The target is the HTH-type transcriptional regulator SarX from Staphylococcus aureus.

Target sequence: MNTEKLETLLGFYKQYKALSEYIDKKYKLSLNDLAVLDLTMKHCKDEKVLMQSFLKTAMDELDLSRTKLLVSIRRLIEKERLSKVRSSKDERKIYIYLNNDDISKFNALFEDVEQFLNI

Starting binder sequence: MKDVDLEKLSDKELLEYLESMSKDEAIDVFKEYFGGPSYARAALKFLFRFPPRTQIRILAKAILKLIRAKQ

This is the structural model for those sequences.
Amino acid sequence: MNTEKLETLLGFYKQYKALSEYIDKKYKLSLNDLAVLDLTMKHCKDEKVLMQSFLKTAMDELDLSRTKLLVSIRRLIEKERLSKVRSSKDERKIYIYLNNDDISKFNALFEDVEQFLNI
Amino acid sequence: MKDVDLEKLSDKELLEYLESMSKDEAIDVFKEYFGGPSYARAALKFLFRFPPRTQIRILAKAILKLIRAKQ
């Protein structure tokens, strides 16, 4: 009984560590980046979403600080996995979205993640 | 009867069932088989670091292992 509880806890930890190292080596991304990217697919796939609105939602859903979220968003845009556009009407407003190439890369990435985790 | 006997499902049937439920419902099943809520909470902290879309699938496999270990 105690061994089985320990194995479950260690299993989650070992999977987390293994995936984190794999994704860092292959894609130069963190697991936080993957979590943020997953939320963009949920919220930004079909339409442009105001950056500030997405941050508010992501802070709530991911239990991550605004600073960590912004680092991840910046990295995802730099790696061409997420797109941004500045409003023509109000240059203070930044929208994020997924273009077709971003969606293709998303599908390939999470297919790889699921295969790595054997899920 | 509304209740499904999880222990009688095949591995495939059990994973499909668990992956079809809400995350909150699956967490409740996990807590039932893992034991007291304090131990479950510690384990779930690592689970919640995974991308949201993978969490339910990882959790379902963990529940399967716990159920089979009980049998």

Every structure described here, and every gain, loss or neutral effect, is computed rather than measured.

Round 1. Does the binder substitution T54F leave binding unchanged?

Prediction: No, binding goes up. In binder helix 4, T54 rests against target L117 and I119. Phenylalanine gives up L117, keeps I119 and reaches target F110, V113 and E114, probably covering this largely nonpolar patch better than a small, polar threonine can. This variant becomes the template, the best design so far, on which further substitutions are made.

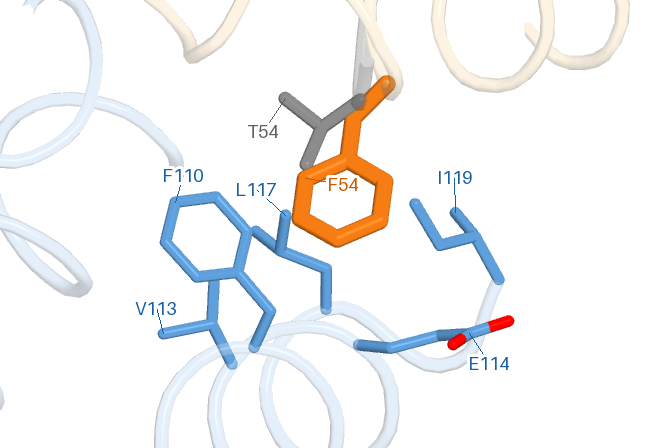
T54F beside target F110, V113, E114, L117 and I119, with the old side chain gray, the new one orange and target residues blue. In every panel, a dashed line is a polar contact in that particular model; a bond that most other predictions lack is treated as absent in the text.

Round 2. Would you label F54I a gain, a loss or neutral for binding?

Prediction: Neutral. Isoleucine still meets target F110, V113 and I119, though not E114. A sizeable hydrophobic side chain seems to suffice, with or without a ring. The template keeps F54.

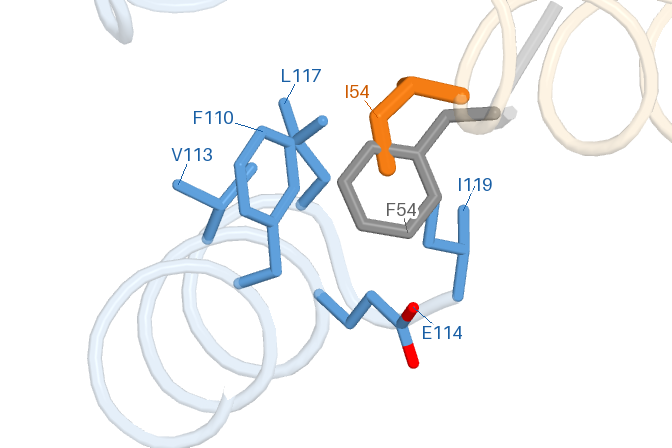
F54I beside target F110, V113, E114, L117 and I119.

Round 3. Does the A60N variant bind less or more avidly than the template?

Prediction: Less avidly. Neither residue at this helix 4 position steadily touches the target. Nearby, binder R57 loses its packing with target E114 and its hydrogen bond to the I119 backbone, and binder K61 leaves I119, suggesting an indirect effect. A60 stays.

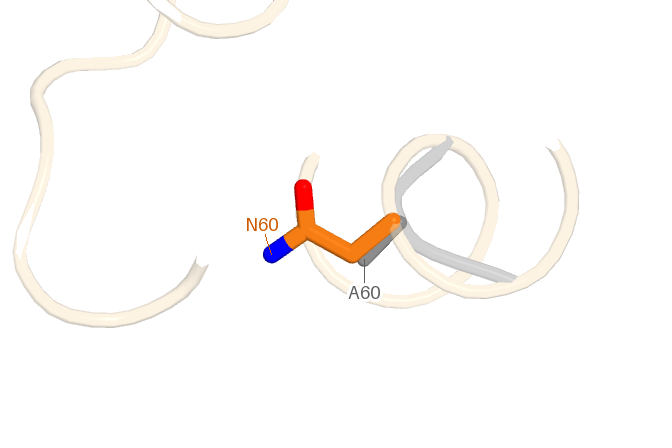
A60N, with no target residue near enough to draw.

Round 4. If we make I58L/K61R, do we lose affinity?

Prediction: No, we gain a little. In helix 4, I58 lies against target F12 and I119, whereas leucine only grazes these and Q15. R61 keeps the contact with target I119 but lacks lysine's hydrogen bond to the N118 backbone. These thinner contacts do not explain the gain. Both substitutions enter the template.

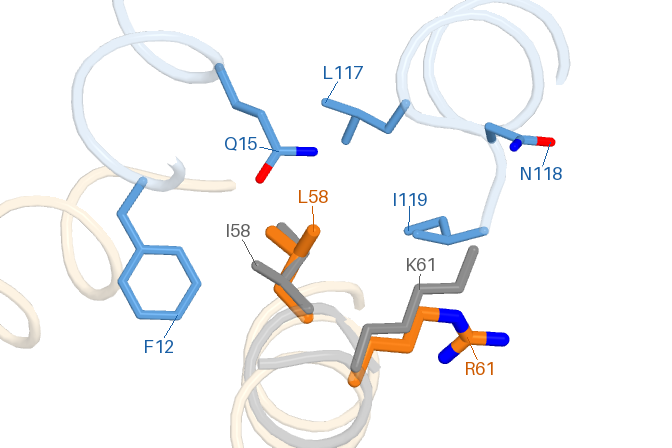
I58L/K61R near target F12, Q15, N118 and I119.

Round 5. Should F34M/Y39L/A42I/R57K be avoided?

Prediction: No, it boosts binding slightly. M34 in helix 2 still lies on target K5 and T8, without F34's backbone hydrogen bond. In helix 3, position 39 shifts from target M1 to K5, and I42 settles onto target L9, which alanine hardly reaches. In helix 4, K57 preserves the salt bridge to target E114 but drops the hydrogen bond to I119. No single substitution can take the credit, and all four are carried forward.

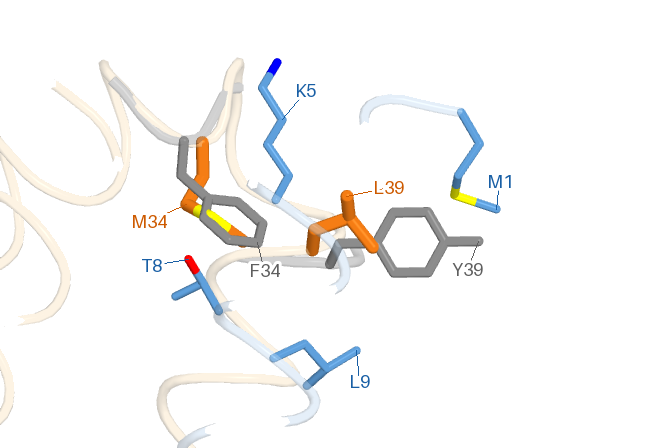
F34M/Y39L near target M1, K5, T8 and L9.

Round 6. Does K31S/A43F/P51L/A69K leave binding unchanged?

Prediction: No, binding goes down sharply. In helix 3, F43 adds target K5 and T8 to alanine's L9 and F12, while binder F30 and F46 lose hold of F12, which suggests crowding. Loop residue L51 trades target D38 for A35. K69 in helix 4 gains a salt bridge to target E7, and position 31 in helix 2 makes no lasting contact. The blame cannot be apportioned, and the template stands.

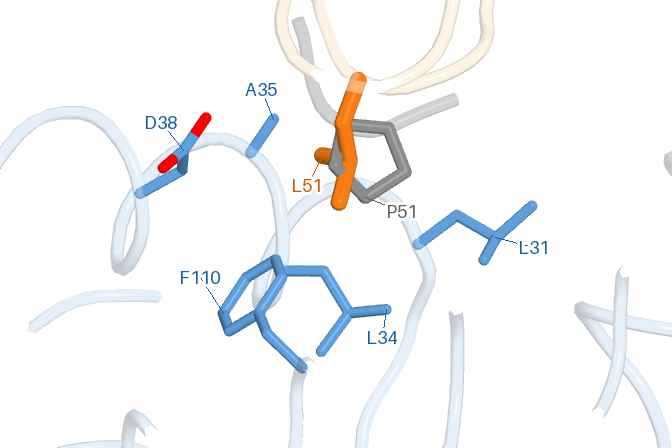
P51L among target L31, L34, A35, D38 and F110.

Round 7. Is K31S/M34F a gain, a loss or neutral for binding?

Prediction: Loss. Position 31 again stays off the interface. F34 adds target L9 to methionine's K5 and T8, but binder L39, A43 and F46 each lose a contact. The ring may disturb its neighbors, or serine may weaken helix 2. Neither is kept.

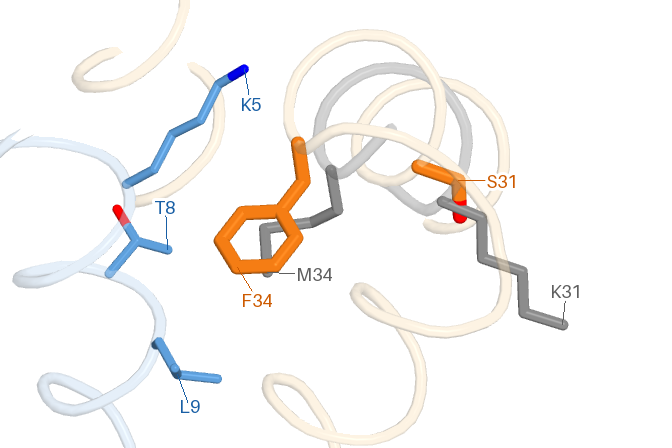
M34F/K31S with target K5, T8 and L9.

Round 8. Can you tell whether L47V/I67V binds less or more avidly than the template?

Prediction: More avidly. V47 in helix 3 touches target F12 just as leucine does, and position 67 in helix 4 has no stable target contact before or after. Binder L66 loses target T8, so the contacts offer no clear reason for the improvement. Both valines join the template.

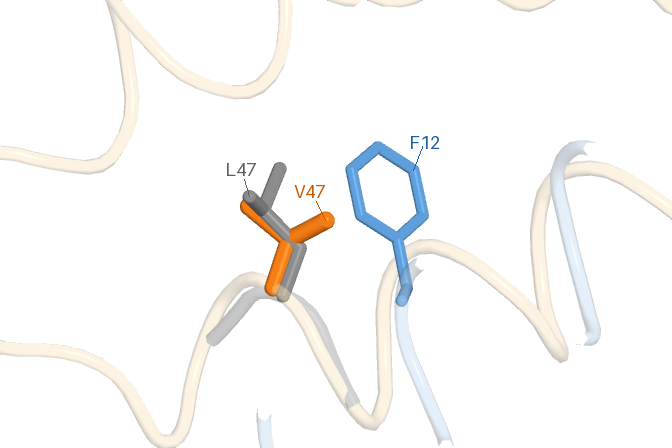
L47V beside target F12.

Round 9. If we make A43V/K57H, do we lose affinity?

Prediction: Yes, affinity falls. Histidine, shorter than lysine and mostly uncharged, keeps target I119 but forfeits the salt bridge to E114. V43 retains target L9 and F12, yet binder I42 loses L9, and binder F30 and F46 lose F12. Lost charge pairing and crowding are both plausible causes. The template is unchanged.

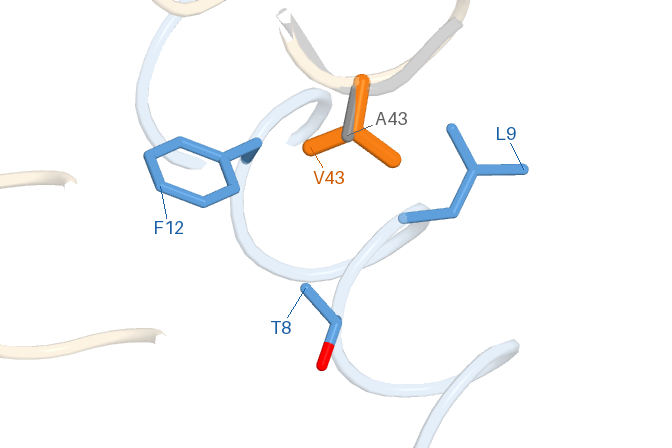
A43V beside target T8, L9 and F12.

Round 10. Should F50Y be avoided?

Prediction: Yes, binding drops. Loop residue F50 nestles among target Q15, Y16, L19 and L117. Tyrosine adds hydrogen bonds to Q15 and the Y16 backbone, but binder F46 loses target F12 and binder K57 loses its salt bridge. Accommodating the hydroxyl apparently costs more than its bonds return. F50 stays.

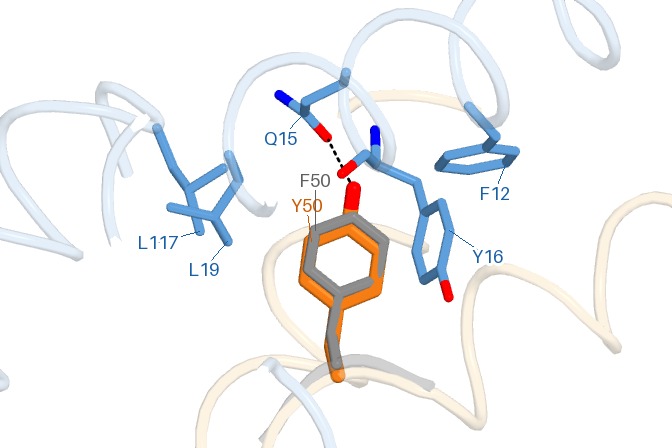
F50Y among target F12, Q15, Y16, L19 and L117.

Round 11. Does Y33E/M34Y leave binding unchanged?

Prediction: No, binding goes down. In helix 2, E33 loses tyrosine's faint contact with target K5, despite their opposite charges. Y34 keeps target K5 and T8 and adds hydrogen bonds to K5, while binder A43 loses target L9. A ring at 34 may again fit poorly, though its effect is not isolated. Both are discarded.

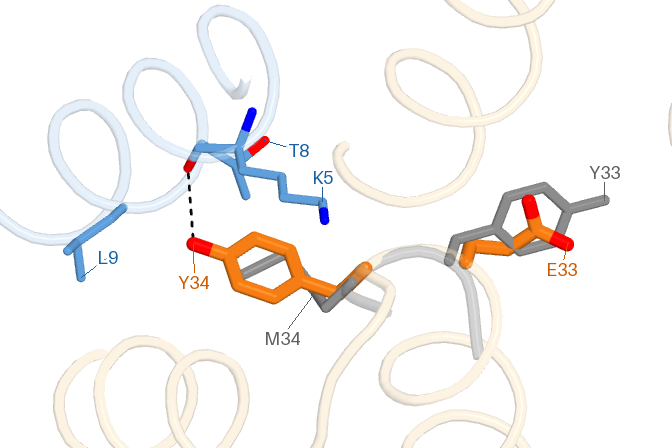
M34Y/Y33E near target K5, T8 and L9.

Round 12. How would you label F46H/R49D/F50I/P52F for binding: gain, loss or neutral?

Prediction: A large loss. In helix 3, H46 keeps target F12 and Y13 but loses L9 and Y16, and D49 lacks arginine's hydrogen bond to target N32. I50 retains only target Y16, while F52, at the start of helix 4, holds target L62 but loses A35 and D38. This broad thinning of contacts probably explains the result. None is adopted.

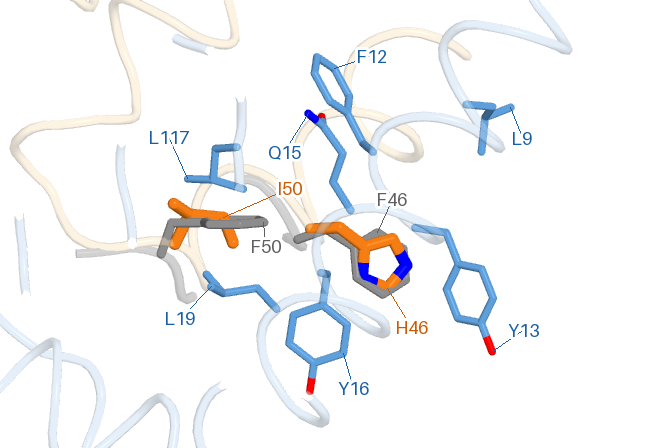
F50I/F46H with target L9, F12, Y13, Q15, Y16, L19 and L117.

Round 13. Does F30I/M34Y/P52Y/R53L bind less or more avidly than the template?

Prediction: Far less avidly. The variant cannot be placed reliably on the target, so its contacts are unknown. In the template, F30 in helix 2 covers target T8 and F12, and R53 in helix 4 lies on target F106 and F110 while forming a salt bridge with D38. Leucine cannot supply that charge, but any of the four substitutions could contribute. The template stands.

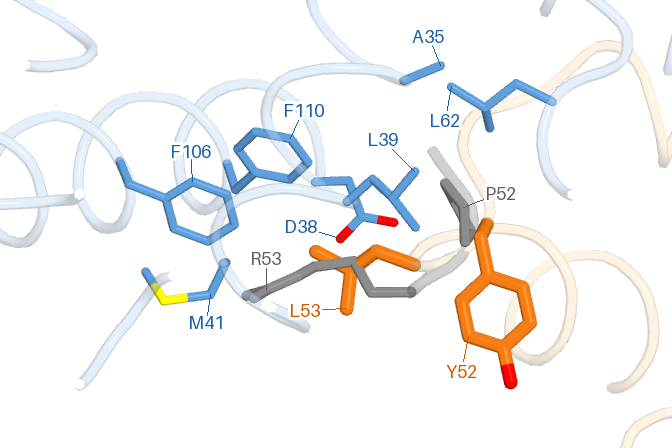
R53L/P52Y with target A35, D38, L62, F106 and F110.

Round 14. If we make F50M/P52K, do we lose affinity?

Prediction: No, affinity is about the same. M50 preserves target Q15, Y16 and L19, losing L117. K52 gives up proline's packing against target A35 and D38 but makes a backbone hydrogen bond to D38 and a salt bridge to E61, while approaching the like charge of target K42. Gains and costs may cancel. The template keeps F50 and P52.

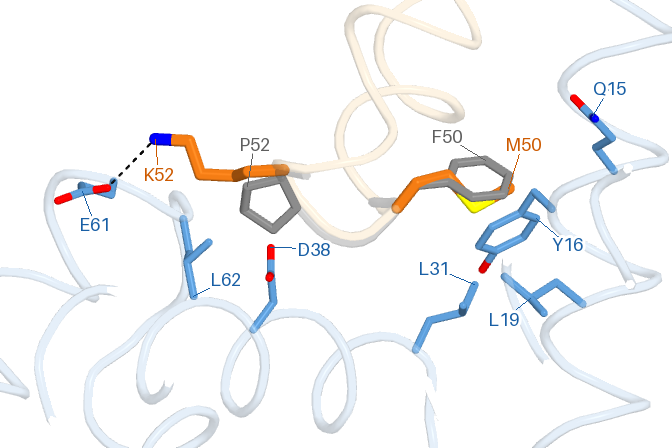
F50M/P52K with target Q15, Y16, L19, D38, E61 and L62.

Round 15. Should F54K/R61I be avoided?

Prediction: Yes, binding drops steeply. No trustworthy bound arrangement emerges. Lysine would bring a charge to the patch of target F110, V113 and I119 that F54 covers, a likely penalty, although replacing R61 beside I119 may also matter. Neither is kept.

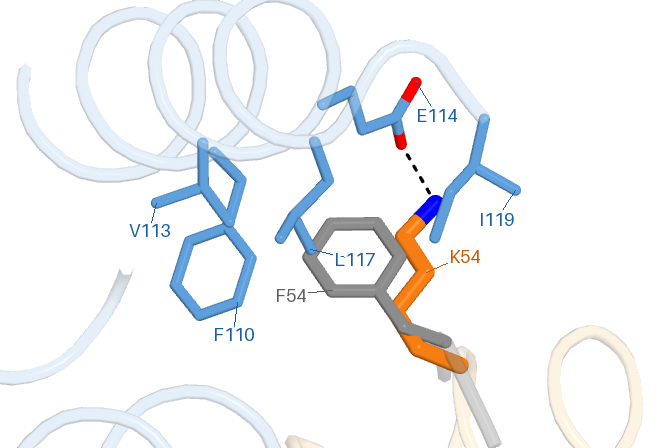
F54K with target F110, V113, E114, L117 and I119.

Round 16. Does P51F/F54D leave binding unchanged?

Prediction: No, binding falls a long way. The binder's placement is again uncertain. Aspartate seems ill suited to F54's nonpolar surroundings, and phenylalanine may be too large where P51 meets target L34, D38 and F110. The template is unchanged.

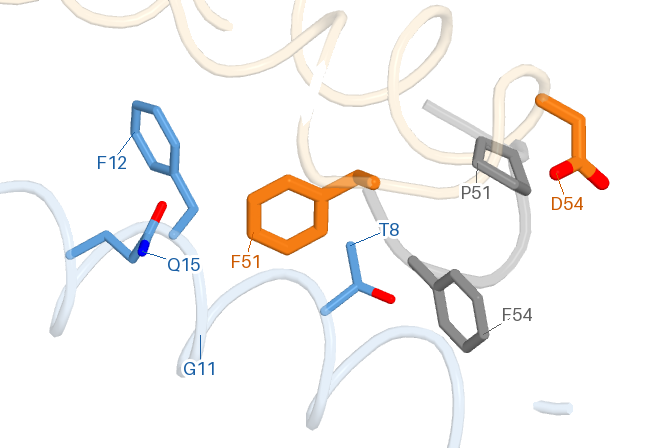
P51F/F54D, with the old binder overlaid on the new pose, near target T8, G11, F12 and Q15.

Round 17. Is M34K a gain, a loss or neutral for binding?

Prediction: A large loss. Lysine hydrogen-bonds to the backbone of target K5 but loses methionine's contact with T8. It also sets a positive charge beside K5, as binder K70 now does, so repulsion is a plausible cause. Farther away, binder K57 loses its salt bridge. M34 stays.

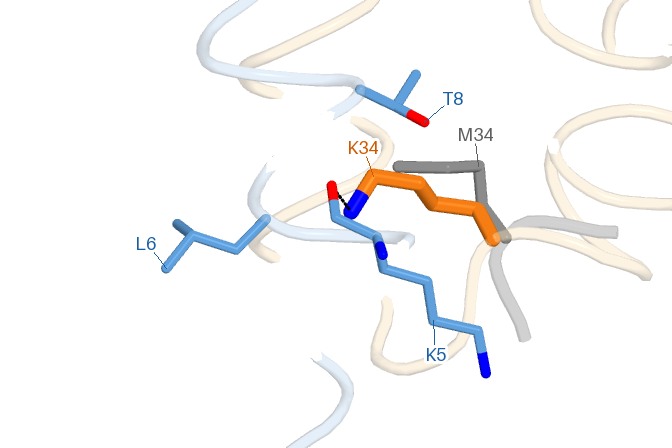
M34K beside target K5, L6 and T8.

Round 18. Would you say P51F alone binds less or more avidly than the template?

Prediction: Far less avidly. F51 keeps target L34 and F110 and swaps D38 for A35. Its binder neighbors suffer: P52 loses target A35 and D38, and R49 loses its hydrogen bond to target N32. Compact, rigid proline probably holds this loop in the shape that fits, and it remains in the template.

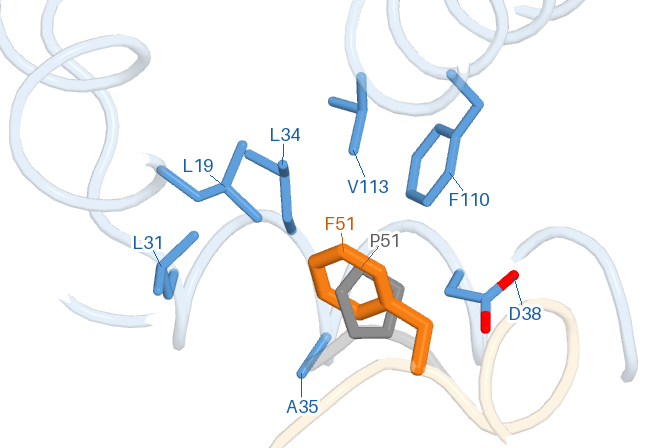
P51F among target L31, L34, A35, D38 and F110.

Round 19. If we make G35D/R61I, do we lose affinity?

Prediction: Yes, affinity falls. Loop residue D35 forms a salt bridge with target K5, which glycine merely brushes, and I61 touches target I119 as arginine does. These contacts do not account for the decline, though the loop may need glycine's flexibility. Neither is adopted.

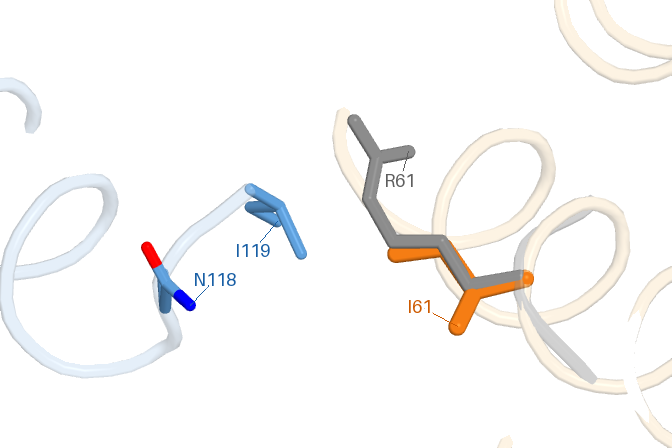
R61I beside target N118 and I119.

The best design overall is the template from round 8. It carries F34M/Y39L/A42I/L47V/T54F/R57K/I58L/K61R/I67V and is predicted to bind far better than the start, with a confidently modelled interface.

Final binder sequence: MKDVDLEKLSDKELLEYLESMSKDEAIDVFKEYMGGPSLARIALKFVFRFPPRFQIKLLARAILKLVRAKQ

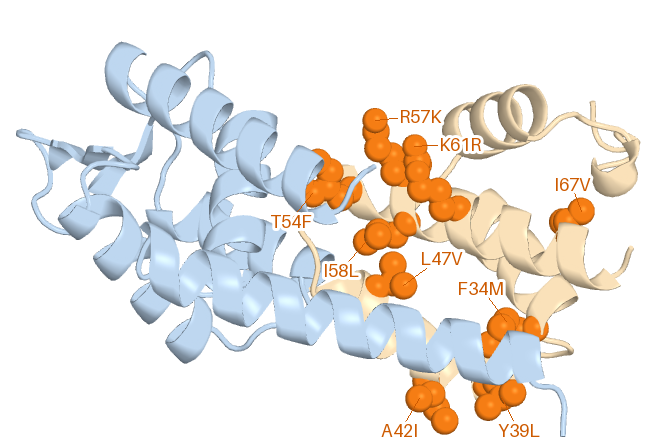
The whole final complex, with the target pale blue, the binder pale orange and side chains that differ from the start as orange spheres.

The predictions favor a binder that covers two largely hydrophobic areas of SarX. Binder F30, M34, I42, A43, F46 and V47 line the target helix from K5 to Y16, where methionine at 34 and a small residue at 43 appear to fit best. Binder position 54 covers target F110, V113 and I119 and needs a substantial hydrophobic side chain, either phenylalanine or isoleucine.

Between these areas, the predictions favor a nonpolar residue at binder position 50 and proline at 51, while 52 tolerates lysine, at least alongside M50. Positive side chains at binder 53 and 57 pair with target D38 and E114, although neither position is tested alone.

The clearest predicted liabilities in the binder are lysine at 34, tyrosine at 50, phenylalanine at 51 and asparagine at 60. Combined substitutions also argue against charge at 54 and bulk at 43. An added hydrogen bond or salt bridge is no guarantee of better predicted binding, especially when neighboring side chains lose their packing.